# Fitting a nanobody to a putative nitrite reductase subunit

The surface covered by this nanobody lay on the putative nitrite reductase small subunit from Sarcocystidae. It combined a pair of strands near the start of the target chain, and the acidic turn between them, with proline-containing loops near the end. This account deals in computed structures and predicted binding effects, and nothing in it was measured.

Target sequence: METQIDSEGRVWYAAYSVEEVQRRPRRMVIDEQPVALWIWKNTPFAVDANCYHAGGALEQAVDIEEVSGQACIRCPLHRYVISIETGESFYQPVEFEKCPQTGKMVPVPLPWKSKGVKQRPHLAKVEGQRVWISLVPRKQPVASDKYAVATLNRE

Starting nanobody: QVQLVESGGGLVQAGGSLRLSCAASGSTFSINNMGWYRQAPGKQRELVAVILSNGKTFYADSVEGRSTISSDNAKNTVYLQLSSLKPEDTAVYYCNANLASLGSRGKSAAYWGQGTQVTVSS

The two are predicted to dock like this:
Amino acid sequence: METQIDSEGRVWYAAYSVEEVQRRPRRMVIDEQPVALWIWKNTPFAVDANCYHAGGALEQAVDIEEVSGQACIRCPLHRYVISIETGESFYQPVEFEKCPQTGKMVPVPLPWKSKGVKQRPHLAKVEGQRVWISLVPRKQPVASDKYAVATLNRE
Amino acid sequence: QVQLVESGGGLVQAGGSLRLSCAASGSTFSINNMGWYRQAPGKQRELVAVILSNGKTFYADSVEGRSTISSDNAKNTVYLQLSSLKPEDTAVYYCNANLASLGSRGKSAAYWGQGTQVTVSS
Repeated sequence: METQIDSEGRVWYAAYSVEEVQRRPRRMVIDEQPVALWIWKNTPFAVDANCYHAGGALEQAVDIEEVSGQACIRCPLHRYVISIETGESFYQPVEFEKCPQTGKMVPVPLPWKSKGVKQRPHLAKVEGQRVWISLVPRKQPVASDKYAVATLNRE
Repeated sequence: QVQLVESGGGLVQAGGSLRLSCAASGSTFSINNMGWYRQAPGKQRELVAVILSNGKTFYADSVEGRSTISSDNAKNTVYLQLSSLKPEDTAVYYCNANLASLGSRGKSAAYWGQGTQVTVSS
């Protein structure tokens, strides 16, 4: 796998072209670690490819939505909301209020809340119309680590 | 913050060997990789070797076959073994560490030591 070392001493792995990632999210394995890639507003992002909850393939989440000012995706298995910028998982609590037209109690969404970082983010950059990735080491534990294997049995 | 302290430099005859050490302290658990650079008088700083947290190594062409980078992760220490030294290897050798931190924006930082002098006499 092609590598470069920048002027600050960081090691970068060559990934897909910008055009390829713009067409759809991509999955690749770097040093036996599966990583998923997106581009959002001309900025590349990368996180562990297997969702922290049950190992769902996050690169299958093609739709990006803004939640709490961050680019987020929904895991295809259980719809968990994950920021591709930070690796935070978000949820939206509800409260029940009486509908003035029907008199029935209906759920009303409250502001989004963060569960903290659950999906390990990695560094990504664009150089020469290509996305490059630098892996974040796993010394500090993150919930996605238990699914961070090149071959995952999703049973 | 991370602090880096190099040691092991000195004066050596051509053909000799030296082992440089770099100890990292402070908030070290996010260190992504460590490496060695060198700068000779009047020249730009150049890469010597890099070691990743998974043990992968990379070497500059000028020292390939004559240097070995290794790490003791329990001590957050990186070593550079230089052998078959030439006068052209005379330089200040700098240790480097870069970190990749977790957080809302995925930030990174690079840290450098003060350097250790290696002088190779003919």

Residues are numbered sequentially along each chain, not by an antibody scheme. At the start, the binder's CDR2 and neighboring framework rested on target Thr3, Ile5 and Val11. CDR1 met target Gly9 and Pro137, while CDR3 reached from target Glu8 and Arg10 across to Pro121. Each mutant was made from, and compared with, the best design so far, called the incumbent.

Mutant 1. Two CDR3 mutations came first: Leu102 to Phe and Ala110 to Pro. The leucine had packed against target Pro121, Gln140 and Val142, and the alanine against Glu8. The pair was predicted to weaken binding greatly, and the starting design stayed. No reliable bound arrangement emerged. The ring may have been too bulky or the proline too restrictive for the loop, but the two cannot be separated.

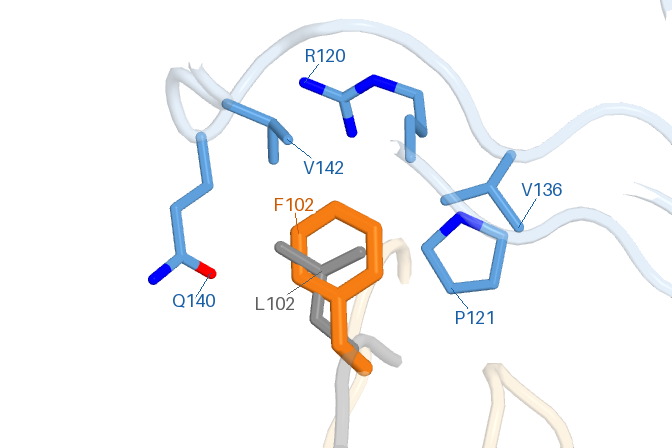
Binder Leu102 to Phe near target Pro121, Gln140 and Val142, with the old side chain gray, the new one orange and target residues blue. The close-ups each come from a single predicted structure, whose polar contacts are dashed; a bond that most other predictions lack is treated as absent in the text.

Mutant 2. In CDR3, Ala100 went to Val and Gly106 to Leu. Both originals had only grazed target Leu123, with the alanine also brushing Val136 and Pro137. Binding was predicted to strengthen, and this became the incumbent. Val100 packed against target Val136, and Leu106 against Pro121, His122, Leu123 and Val136. Together they probably covered an underused hydrophobic patch, outweighing losses that included the salt bridge from binder Arg105 to target Glu85.

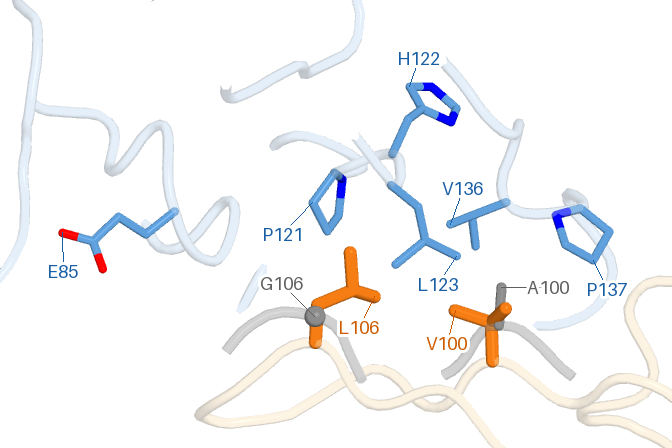
Binder Gly106 to Leu and Ala100 to Val, with target Pro121, His122, Leu123 and Val136.

Mutant 3. Phe58 in CDR2, which lay across target Thr3, Ile5 and Val11, was changed to Asn. This was predicted to weaken binding. The asparagine reached only Ile5, and binder Val50 lost its own contact with that residue. A small polar amide was probably a poor cover for these largely nonpolar strand side chains.

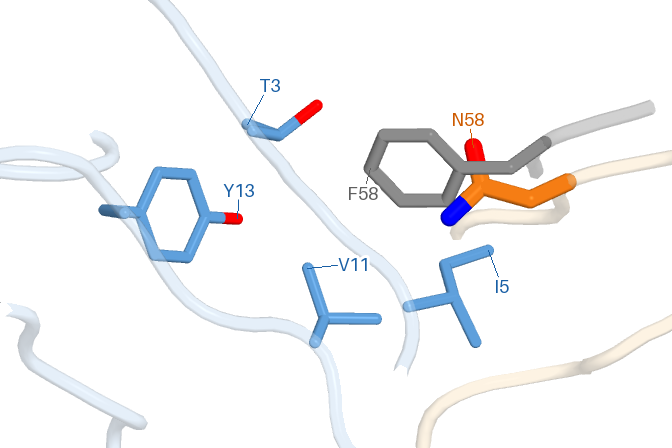
Binder Phe58 to Asn, with target Thr3, Ile5, Val11 and Tyr13.

Mutant 4. The mutation was Asn33 to Phe, at a CDR1 position that hydrogen-bonded to the backbone of target Gly9. Predicted binding weakened sharply. The ring packed against Gly9 and Arg10 but could not make the hydrogen bond, and binder Asn98 lost contact with Arg10. Exposed backbone at this turn apparently suited a compact polar partner better than extra hydrophobic bulk.

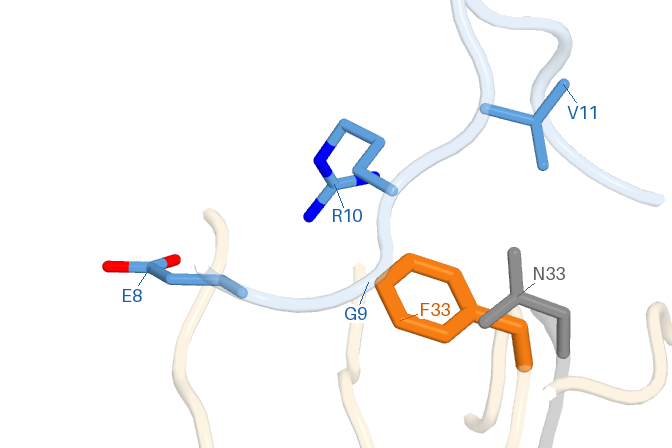
Binder Asn33 to Phe, with target Glu8, Gly9, Arg10 and Val11.

Mutant 5. This mutant combined Asn96 to Gln with Leu106 to Trp, both in CDR3. Asn96 had hydrogen-bonded to the backbone of target Glu8, and Leu106 had covered the patch around Leu123. Predicted binding was essentially unchanged, so the incumbent stayed. Glutamine kept the hydrogen bond, while tryptophan kept the packing, touched target Thr86 and bonded to the Glu85 backbone. Both seemed to preserve the old roles, with no net return on the added contacts.

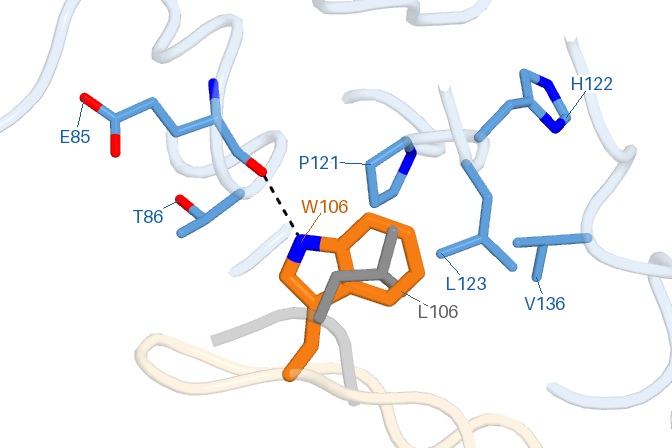
Binder Leu106 to Trp, with target Glu85, Thr86, Pro121, His122, Leu123 and Val136.

Mutant 6. Ser104 in CDR3, in only faint contact with target Gln70, Thr86 and Glu88, became Arg. The prediction showed no real change in binding, and the mutation was not kept. Arginine did form a salt bridge with Glu88. At the rim of an interface, such a pair may barely repay the cost of shedding water and immobilizing a long side chain.

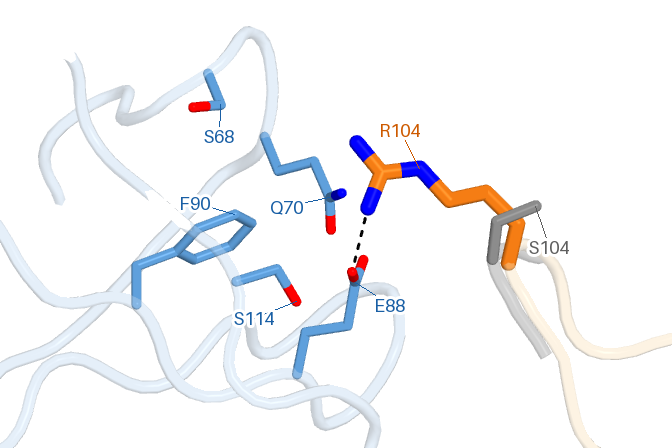
Binder Ser104 to Arg, with target Gln70, Glu88 and Phe90.

Mutant 7. Phe29 to Tyr added a hydroxyl to a CDR1 ring that skimmed target Lys139 and Gln140. Binding was predicted to stay about level, leaving the incumbent in place. Tyrosine skimmed the same residues, and its hydroxyl apparently found no steady partner.

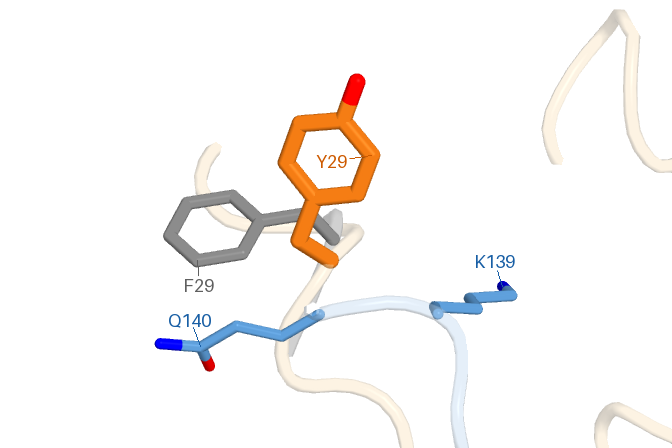
Binder Phe29 to Tyr, with target Lys139 and Gln140.

Mutant 8. In CDR2, Ser53 went to Arg and Phe58 to Gly. The serine had lightly touched target Pro137 and Lys139, and the ring had covered Thr3, Ile5 and Val11. The combination was predicted to weaken binding severely. Gly58 made no lasting contact, and Arg53 brought its positive charge close to that of Lys139. Lost packing fits the result of mutant 3, though repulsion may have contributed too.

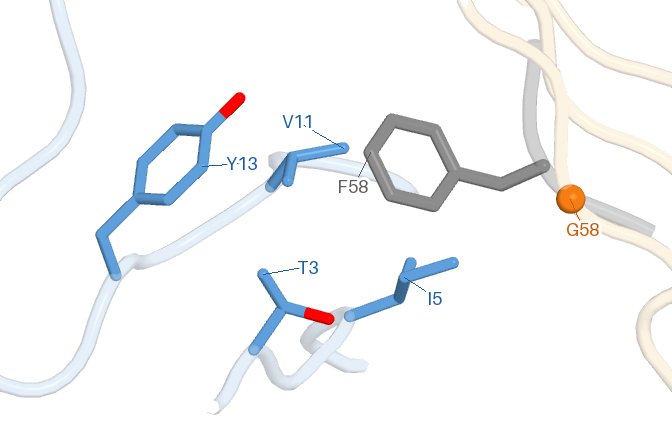
Binder Phe58 to Gly, with target Thr3, Ile5, Val11 and Tyr13.

Mutant 9. Two CDR1 neighbors changed, Asn32 to Tyr and Asn33 to His. In the incumbent, Asn32 packed against target Pro137 and bonded to the Leu135 backbone, while Asn33 bonded to the Gly9 backbone. Weaker binding was predicted. Tyr32 still met Pro137 and His33 leaned on Arg10, but both hydrogen bonds vanished. Although these rings carry polar groups, they probably lacked the geometry to replace the short amides.

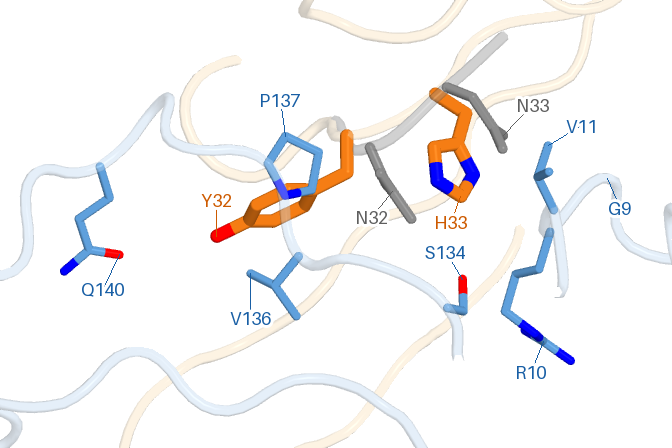
Binder Asn33 to His and Asn32 to Tyr, with target Gly9, Arg10 and Pro137.

Mutant 10. Ile31 to Gln in CDR1 was paired with Val100 to Leu in CDR3. The backbone of Ile31 had hydrogen-bonded to target Lys139, and Val100 had rested on Val136. These mutations were predicted to weaken binding. Leu100 additionally reached target Leu123, but Gln31 lost the bond to Lys139, and binder Asn33 and Asn96 lost theirs to the Gly9 and Glu8 backbone. Either mutation may have shifted the binder enough to disturb these distant anchors.

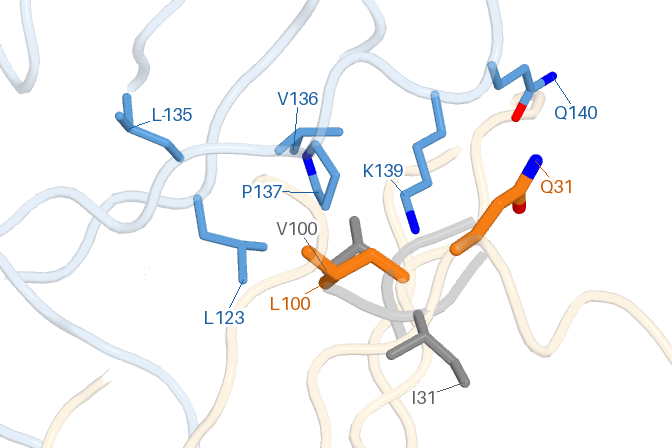
Binder Val100 to Leu and Ile31 to Gln, with target Leu123, Val136, Pro137 and Lys139.

Mutant 11. The CDR2 mutations here were Ser53 to Phe, at the edge of target Pro137 and Lys139, and Phe58 to Tyr, over Thr3, Ile5 and Val11. Predicted binding hardly moved, and neither was carried forward. Phe53 packed against Pro137 and Lys139, while Tyr58 retained the strand contacts and hydrogen-bonded to target Tyr13. Keeping a ring at position 58 probably preserved what mattered there.

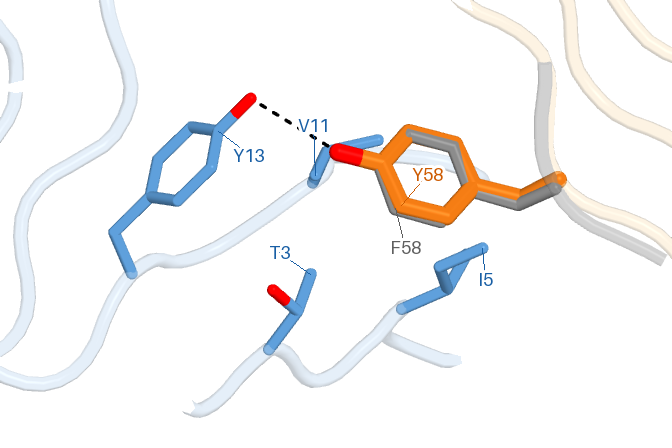
Binder Phe58 to Tyr, with target Thr3, Ile5, Val11 and Tyr13.

Mutant 12. Asn96, the partner of the target's Glu8 backbone, became Arg, and Leu106, on the patch around target Leu123, became Tyr. The pair was predicted to weaken binding drastically, and no trustworthy complex was modelled. Since position 106 had accommodated tryptophan in mutant 5, the long, charged arginine is the likelier culprit, but it was not tested alone.

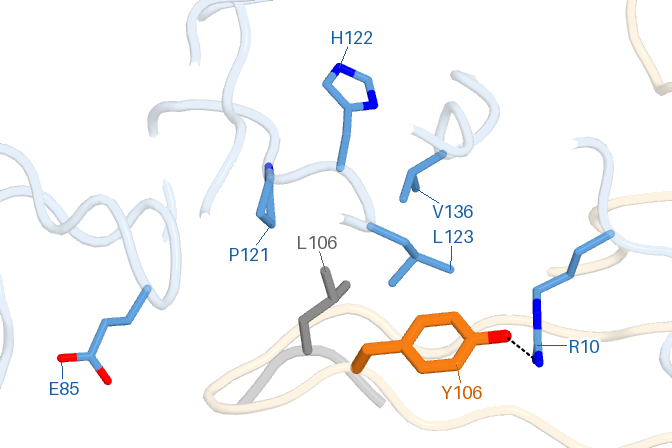
Binder Leu106 to Tyr, with target Pro121, His122, Leu123 and Val136.

Mutant 13. Phe29 to Asp in CDR1 came with Ser101 to Thr in CDR3. The ring had skimmed target Lys139 and Gln140, and the serine had no stable target contact. The mutant was predicted to strengthen binding and took over as incumbent. Neither new residue gained a firm contact, though binder Ser30 now hydrogen-bonded to target Gln140. Binder Ser108 also bonded to target Arg10, as it had in several discarded mutants, and Ile31 lost its bond to Lys139. Attraction between Asp29 and Lys139 or a change in loop shape is possible, but the contacts do not explain the gain.

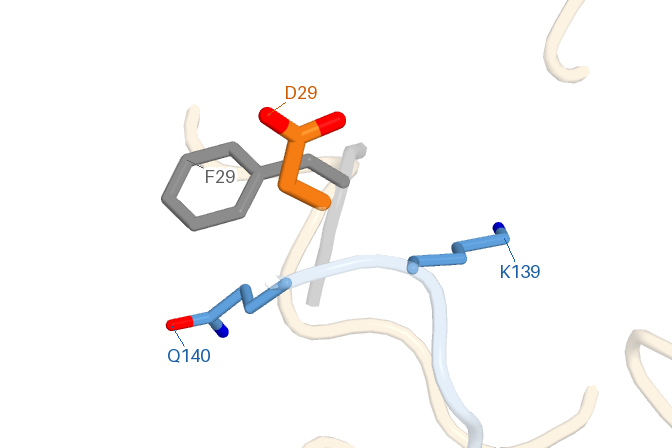
Binder Phe29 to Asp, with target Lys139 and Gln140.

Mutant 14. Asn33 to Leu was combined with Lys56 to Met in CDR2. The asparagine had bonded to the target's Gly9 backbone, and the lysine had formed a salt bridge with target Asp31. Binding was predicted to weaken by a wide margin, with no dependable placement of the binder. Neither nonpolar replacement could make its predecessor's polar interaction. Mutant 4 suggests that losing Asn33 could suffice, so the importance of Lys56 remained uncertain.

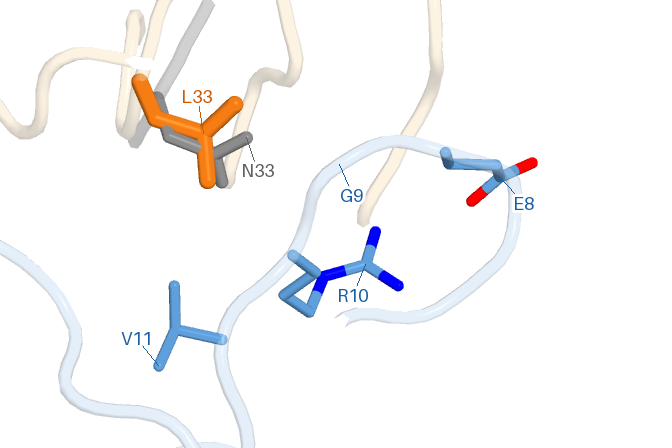
Binder Asn33 to Leu, with target Glu8, Gly9, Arg10 and Val11.

Mutant 15. Asn98 in CDR3, which packed against target Arg10, was changed to Val. This was predicted to strengthen binding, and it became the incumbent. Valine packed against both Gly9 and Arg10, and binder Ile31 regained its bond to Lys139, although binder Tyr37 lost its contacts with target Asp6 and Gly9. Unlike Asn33, this asparagine had shown no hydrogen bond to the target, so a small hydrophobic group probably filled the space without burying an unpaired amide.

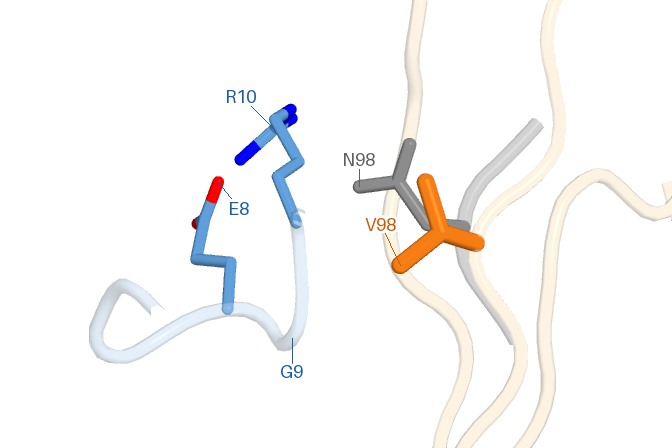
Binder Asn98 to Val, with target Glu8, Gly9 and Arg10.

Mutant 15 was the best design overall, carrying Phe29 to Asp, Asn98 to Val, Ala100 to Val, Ser101 to Thr and Gly106 to Leu. Its interface was modelled with confidence, and it was predicted to bind far more strongly than the start.

Final nanobody: QVQLVESGGGLVQAGGSLRLSCAASGSTDSINNMGWYRQAPGKQRELVAVILSNGKTFYADSVEGRSTISSDNAKNTVYLQLSSLKPEDTAVYYCNAVLVTLGSRLKSAAYWGQGTQVTVSS

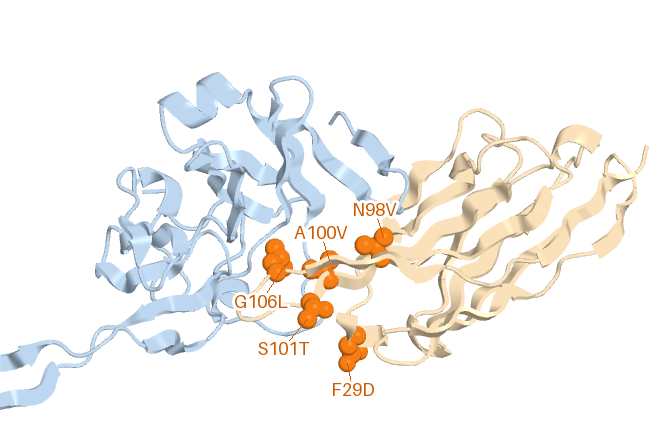
The final complex, with the target pale blue, the binder pale orange and side chains that differ from the start as orange spheres.

For this target, the predictions favor short polar side chains facing exposed backbone and hydrophobic ones beside them. Binder Asn33 should stay against target Gly9. Asn32 and Asn96 supply similar bonds to Leu135 and Glu8, with Gln apparently tolerated at 96. Position 58 wants an aromatic ring over target Thr3, Ile5 and Val11, flanked by binder Leu47, Val50 and Leu52. Valine suits position 98, and the Val100 and Leu106 pair suits the patch formed by target Pro121, Leu123 and Val136. Asp29 and Thr101 are favored as a pair, for unclear reasons.

The predictions argue against bulky or nonpolar residues at 33 and small ones at 58. On evidence from paired mutations only, they also counsel caution with Arg at 53 or 96, Pro at 110, and replacing Ile31, Lys56 or Leu102. Extra salt bridges and hydrogen bonds at the rim did not by themselves ensure stronger predicted binding.